Client: A tryptophan on a strand marks this site on a bacterial acetyltransferase of the GNAT family. The binder is an 82-residue helical minibinder.

Target: MIAYEWRGAFTNAEVEALHAAGFGIVRDTTTTADRATRAGADGGRVDGSVGLGRSPGGWWERVRRHSLGWVCARHDGVLVGFVNVAWDGGAHAFVLDTVVAEGSRRQGVGAHLVRIAADQARAAGVDWLHVDFEPHLRGFYLDACGFTPTDAGLIALTA

Starting binder: MKTLRELFREDPGLRDAYSAAVNAHINPDDPELREKAEQRFIEAVENEDDLELVEHLADIIAEQFGLEDLKEKAEAVIAALR

Predicted structure:
Amino acid sequence: MIAYEWRGAFTNAEVEALHAAGFGIVRDTTTTADRATRAGADGGRVDGSVGLGRSPGGWWERVRRHSLGWVCARHDGVLVGFVNVAWDGGAHAFVLDTVVAEGSRRQGVGAHLVRIAADQARAAGVDWLHVDFEPHLRGFYLDACGFTPTDAGLIALTA
Amino acid sequence: MKTLRELFREDPGLRDAYSAAVNAHINPDDPELREKAEQRFIEAVENEDDLELVEHLADIIAEQFGLEDLKEKAEAVIAALR
């Protein structure tokens, strides 16, 4: 049984390990070749400590300080899924850092993480929940999670 | 009536009680999460200067999640302090 916890406790090491080994959400069916890279909302291998000016050890402090919340999914105590819900206290929140362990994919973990995130954003008075994702995740975010497609833009600030 | 956003701004400890109730709701087969939610409410009552905020949160939780026994426990502790 997979247990989900809104704003659940986690260690930096757990989340770092999940992101290093985890994959973006693939479609429920057996489709595209596996990818090491992550799509959109999970940010791939992110410097979770960018806002702190340091590398590791910053996930818990950063997320607890800046996010509306997050969701942990655990199977037998092991972290198998994670989503971060960033916000600024206003009417918009952003799904970031979504990741699901490869062994737990196709069990609806990703969609359940996002559903809890959306429910809690709504309860907090957020009007719009946003996500950005790689094209191969359209089925997951648009169909499984119910996001409405819209125009969006990115400026790469790393050169 | 205050929104959850307003309640949490006034007392961050209410966020912990609310989050514990959410987790009890989304994991109904885990009795430890129910016990944790009860403990967080007791802590909120013990630490909150404005007990009406705790009563308001209990009403929201009962309405949103159907957790009437958490509401009853919170109200009983509040009544004992008044």

How do they meet?

Consultant: The binder's second helix lies against target Trp6, with binder Asn23 and Asn27 hydrogen bonding to that strand's backbone. Its first helix reaches target Trp87 and Ala123. Every structure here, and every gain, loss or neutral result, is computed rather than measured.

Client: The first round makes two binder edits, Ser19→Ala and His56→Gln. Ser19 grazes target Trp6 and Arg7, while His56, in helix 4, has no lasting target contact.

Consultant: The predicted effect is positive, and both edits carry forward. Ala19 nestles against those two target residues, while binder Asp16 gains a salt bridge to target Arg7, although binder Tyr18 and Val22 lose contacts. A methyl group plausibly suits the tryptophan better than a hydroxyl, but neither edit is tested alone.

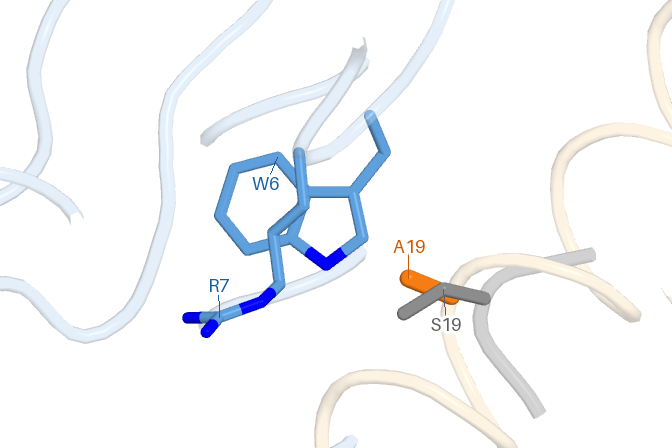
Ser19→Ala beside target Trp6 and Arg7, with the old side chain gray, the new one orange and target residues blue. In every panel, a dashed line is a polar contact in that particular model; the discussion ignores those that don't recur across predictions.

Client: What about Arg5→Tyr with Asp16→Ser? Arg5, in helix 1, hydrogen bonds to the backbone of target Gly125, and Asp16 has that salt bridge.

Consultant: The predicted effect is strongly negative, so both are dropped. No reliable binding arrangement emerges. Removing two charged contacts may be responsible, though their shares can't be separated.

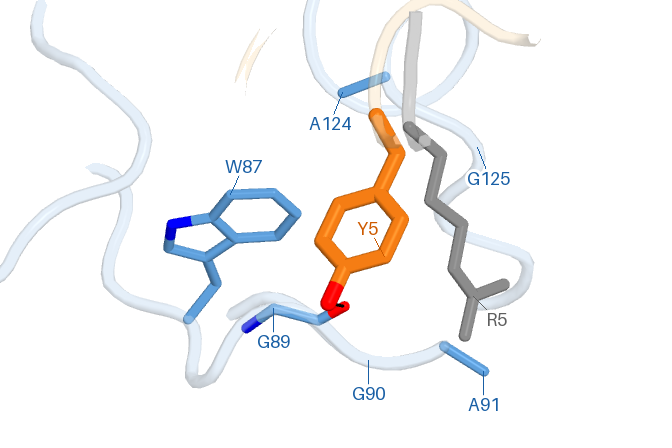
Arg5→Tyr near target Trp87, Gly89, Gly90, Ala124 and Gly125.

Client: And Asn23→Arg? Asn23 rests against target Glu5 and Trp6 and bonds to the latter's backbone.

Consultant: This has a large negative predicted effect, and the binder's placement becomes uncertain. A short amide probably fits against the strand in a way that long arginine cannot, even with a glutamate nearby.

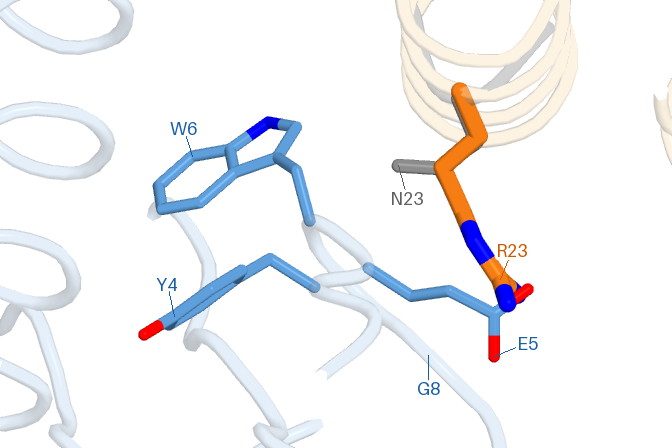
Asn23→Arg, laid onto the earlier pose, with target Tyr4, Glu5 and Trp6.

Client: Leu81→Ala changes a helix 5 residue with no regular target contact. What happens?

Consultant: The prediction is neutral, and Leu81 stays. Alanine also makes no contact, and a regained hydrogen bond from binder Tyr18 to target Gln120 brings no clear benefit.

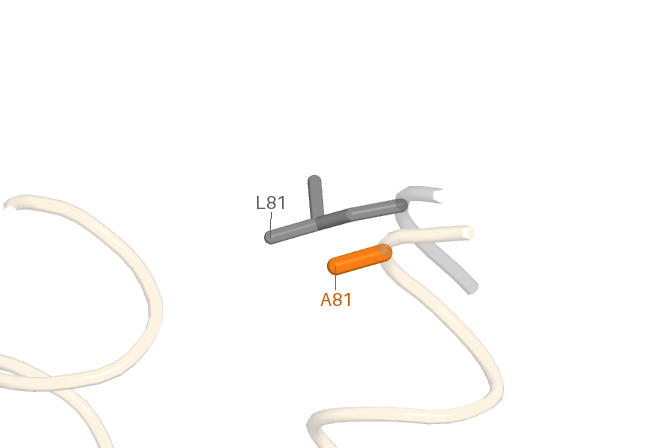
Leu81→Ala, with no target residue close enough to draw.

Client: How do Leu4→Phe and Tyr18→Phe fare together? Leu4 leans on target Ala123, while Tyr18 brushes target Gln120 and Ala123.

Consultant: Their predicted effect is strongly negative, with no dependable pose to inspect. The ring at position 4 may be too bulky, or the hydroxyl at 18 may be missed.

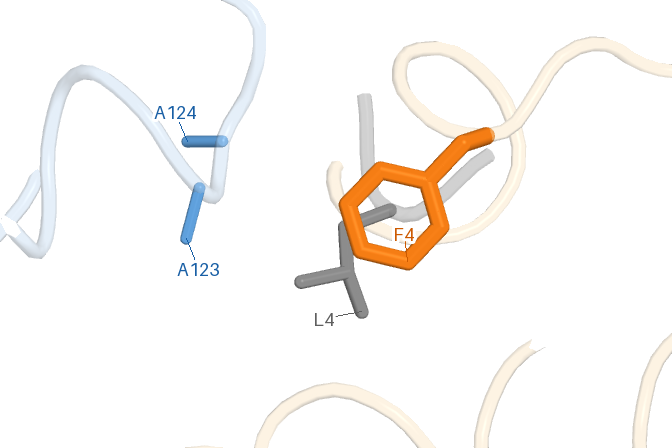
Leu4→Phe beside target Ala123 and Ala124.

Client: Then Arg5→Ser with Tyr18→Asn, changing the residues that bond to target Gly125 and skim target Gln120?

Consultant: The pair is predicted to have a negative effect. Ser5 touches target Trp87 and bonds to the backbone of target Ala124, but Asn18 has no stable contact, and binder Arg15 leaves target Trp87. The shorter side chains may cover this surface less well.

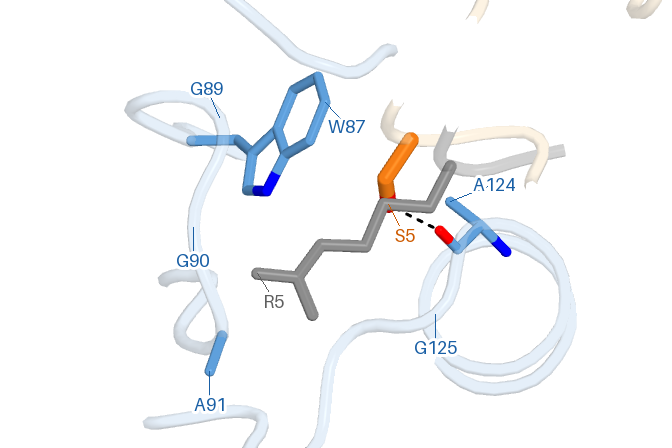
Arg5→Ser near target Trp87, Ala124 and Gly125.

Client: Ile26, in helix 2, lightly touches target Tyr4 and Ile116. What does Ile26→Glu do?

Consultant: The prediction is negative. Glu26 finds no steady partner, and binder Asn27 loses its bond to the backbone of target Tyr4. A carboxylate is costly to take out of water and probably suits this nonpolar patch poorly.

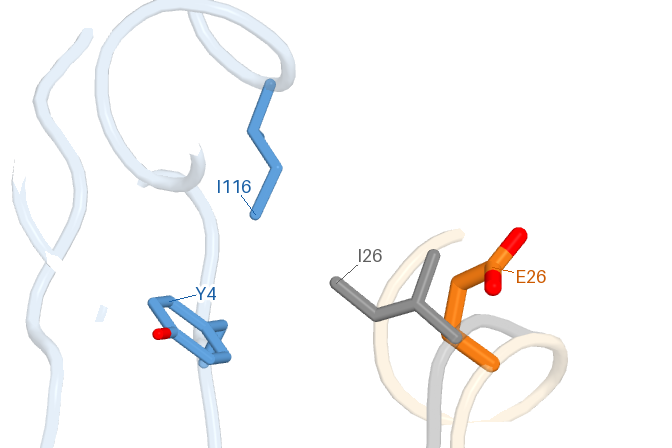
Ile26→Glu with target Tyr4 and Ile116.

Client: What of Val22→Ala plus Asn27→His? Val22 sits against target Gln120, and Asn27 bonds to the backbone of target Tyr4.

Consultant: Together they have a negative predicted effect, and the binder cannot be placed with confidence. Reduced packing, a disturbed hydrogen bond or both could account for it.

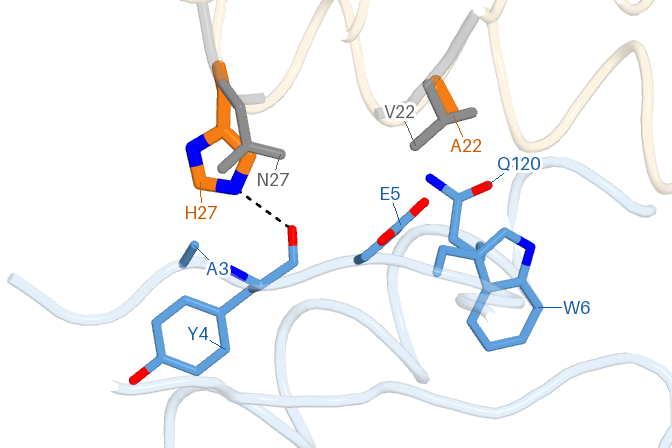
Val22→Ala and Asn27→His near target Tyr4, Trp6 and Gln120.

Client: Arg15→Asp reverses a charge. Arg15 lies against target Arg7, a like charge, touches target Trp87 and bonds to the backbone of target Ser67.

Consultant: The computed effect is negative. Asp15 does form a salt bridge with target Arg7, but the binder shifts: its Asp16 loses that same partner, and its Ala19 leaves target Trp6. Arginine's reach and contacts seem to outweigh the repulsion.

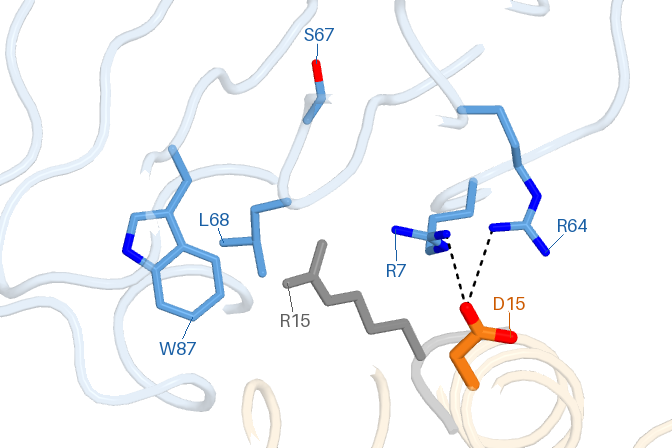
Arg15→Asp among target Arg7, Arg64, Ser67 and Trp87.

Client: And Gly13→Glu, early in helix 2, where glycine has no consistent target contact?

Consultant: The predicted effect is positive, so Glu13 joins Ala19 and Gln56 in the best design so far. It forms a salt bridge with target Arg64, apparently adding attraction without displacing other contacts. Glutamate also generally favors a helix more than glycine does.

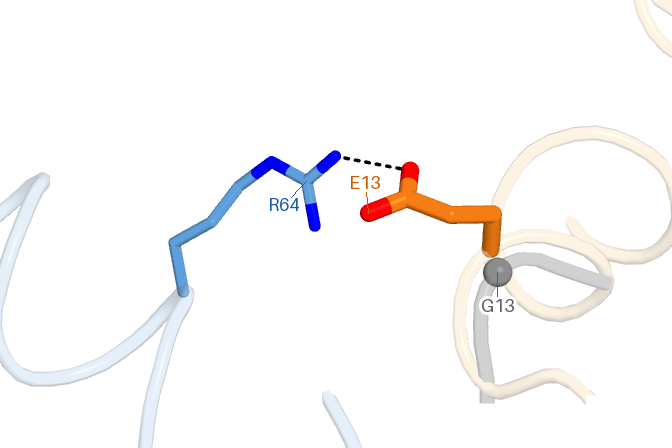
Gly13→Glu with target Arg64.

Client: Leu33, in helix 3, only grazes target Glu5. What follows from Leu33→Pro?

Consultant: A strongly negative predicted effect, with no trustworthy pose. So faint a contact hardly explains that. Proline lacks the backbone hydrogen that helices use for bonding, so it may disturb the binder's own fold.

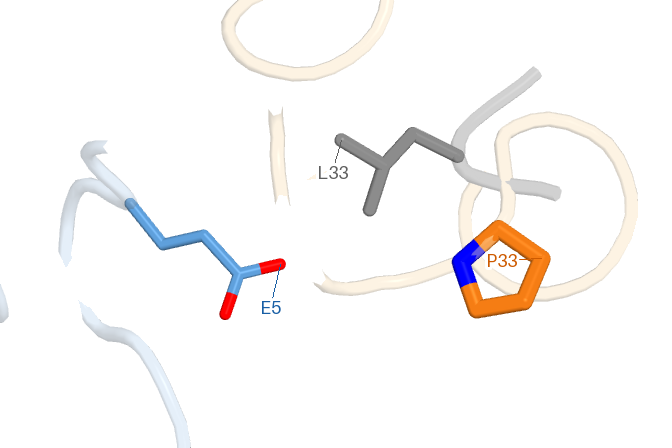
Leu33→Pro, laid onto the earlier pose, with target Glu5.

Client: What about Ala19→Val, where alanine fits against target Trp6 and Arg7?

Consultant: This round's prediction is negative. Val19 keeps target Arg7 but loses Trp6, and binder Glu13 and Arg15 lose contacts too. The branched side chain probably needs more room than this spot offers.

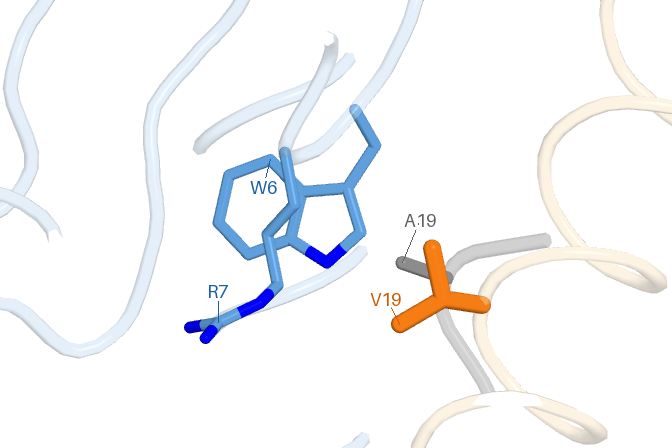
Ala19→Val beside target Trp6 and Arg7.

Client: And Ala19→Gly, starting from those same contacts?

Consultant: Its predicted effect is also negative. Gly19 scarcely reaches target Trp6. Alanine seems to be the size that fills this space without crowding it, and it favors a helix more than glycine, valine or serine.

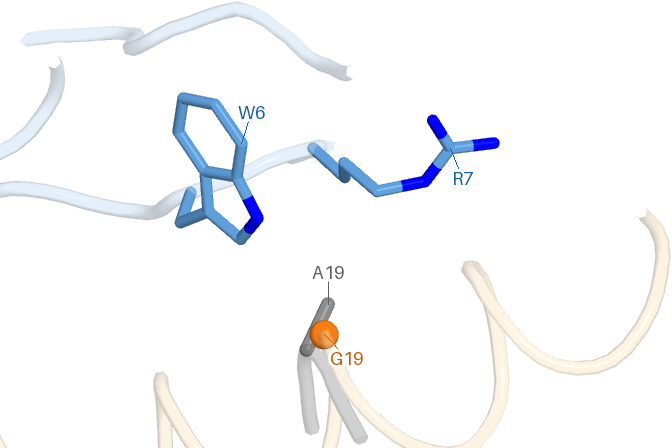
Ala19→Gly beside target Trp6 and Arg7.

Client: Asp16→Gln comes with Asn27→Trp. Asp16 now pairs with target Arg7 and Arg64, and Asn27 bonds to the backbone of target Tyr4.

Consultant: The predicted effect is large and negative, leaving the bound arrangement unclear. Glutamine gives up the charge and tryptophan replaces a small amide with a bulky ring, so either could be responsible.

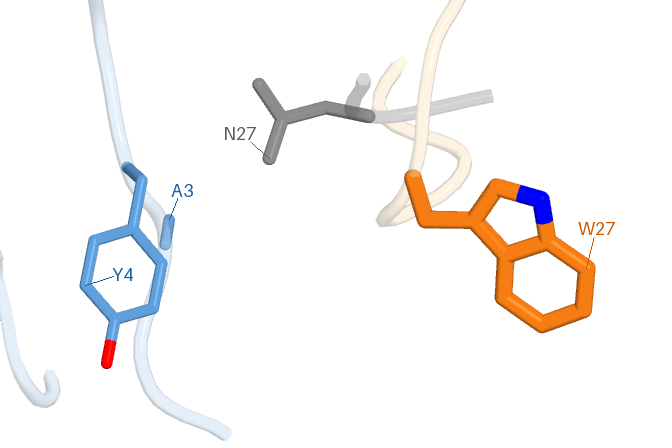
Asn27→Trp, laid onto the earlier pose, with target Ala3 and Tyr4.

Client: Pro28 sits in the loop after helix 2, without a steady target contact. How does Pro28→Arg fare?

Consultant: The predicted effect is strongly positive, making this the best design so far. Arg28 has no steady target contact either. Elsewhere, binder Ile26 settles against target Ile116 and binder Lys36 pairs with target Glu5, while binder Glu13 loses its salt bridge. Replacing proline may let the loop adjust, but the contacts don't clearly explain so large a gain.

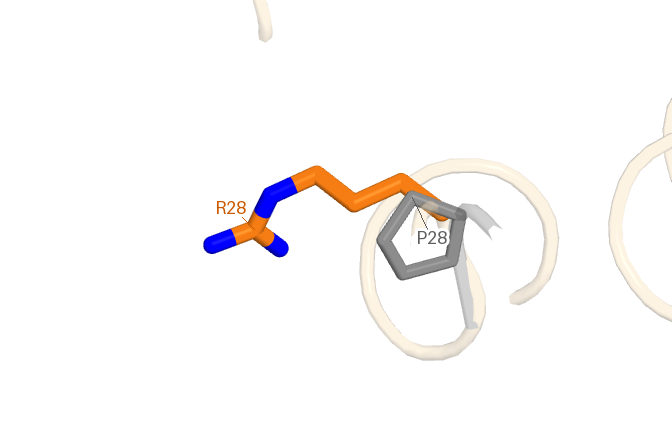
Pro28→Arg, with no target residue close enough to draw.

Client: What does Phe65→Tyr do? Phe65, in helix 4, has no lasting contact with the target.

Consultant: It is predicted to be neutral and isn't kept. The new hydroxyl bonds to target Gln120, while binder Lys36 loses its salt bridge. A hydrogen bond that merely replaces one to water may add little.

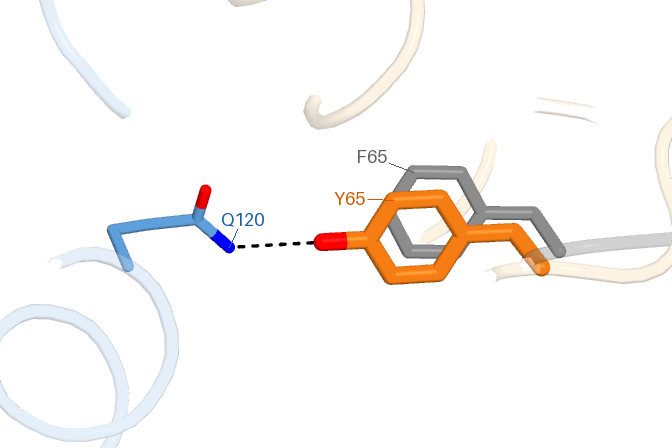
Phe65→Tyr with target Gln120.

Client: And Ile26→Leu, with isoleucine now resting against target Ile116?

Consultant: The prediction is essentially unchanged, so Ile26 stays. Leucine keeps that contact, though binder Arg5 and Lys36 lose contacts. Given the glutamate result, nonpolar character probably matters more here than exact shape.

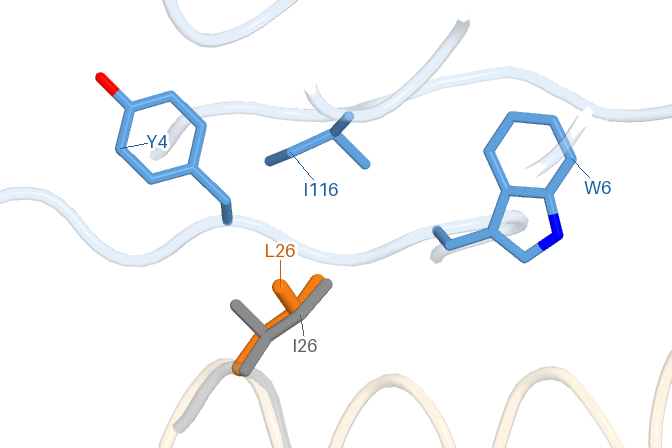
Ile26→Leu near target Tyr4, Trp6 and Ile116.

Client: Which design is best overall?

Consultant: The one carrying Gly13→Glu, Ser19→Ala, Pro28→Arg and His56→Gln. Their combined predicted effect is strongly positive relative to the start, and the interface is modelled with confidence.

Final binder: MKTLRELFREDPELRDAYAAAVNAHINRDDPELREKAEQRFIEAVENEDDLELVEQLADIIAEQFGLEDLKEKAEAVIAALR

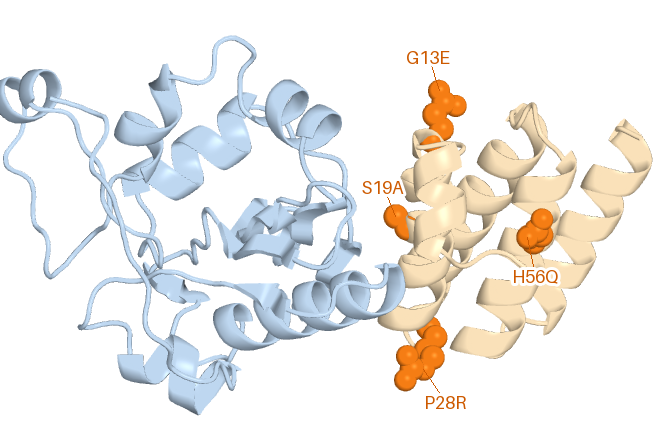
The final complex, with the target pale blue, the binder pale orange and side chains that differ from the start as orange spheres.

Client: So what does this target want from a binder?

Consultant: The predictions favor a helix lying close against target Trp6. On the binder, that means alanine at 19, valine at 22, and asparagines at 23 and 27 to bond with the strand's backbone, although 22 and 27 are only edited in pairs. Position 26 suits isoleucine or leucine against target Ile116.

They also favor acidic residues at binder 13 and 16 near the target's arginines, though only Asp16 retains its salt bridges in the final model. Binder Arg15 reaches the backbone of target Ser67, and binder Lys36 pairs with target Glu5. From helix 1, Leu4 and Phe8 cover target Ala123 and Ala124, while binder Arg5 meets target Trp87. In the binder's loop, arginine is favored over proline at 28.

The predictions argue against enlarging or removing the side chain at 19, arginine at 23, acids at 15 or 26, and proline at 33. A new salt bridge or hydrogen bond is not enough by itself, and is best judged alongside the contacts it displaces.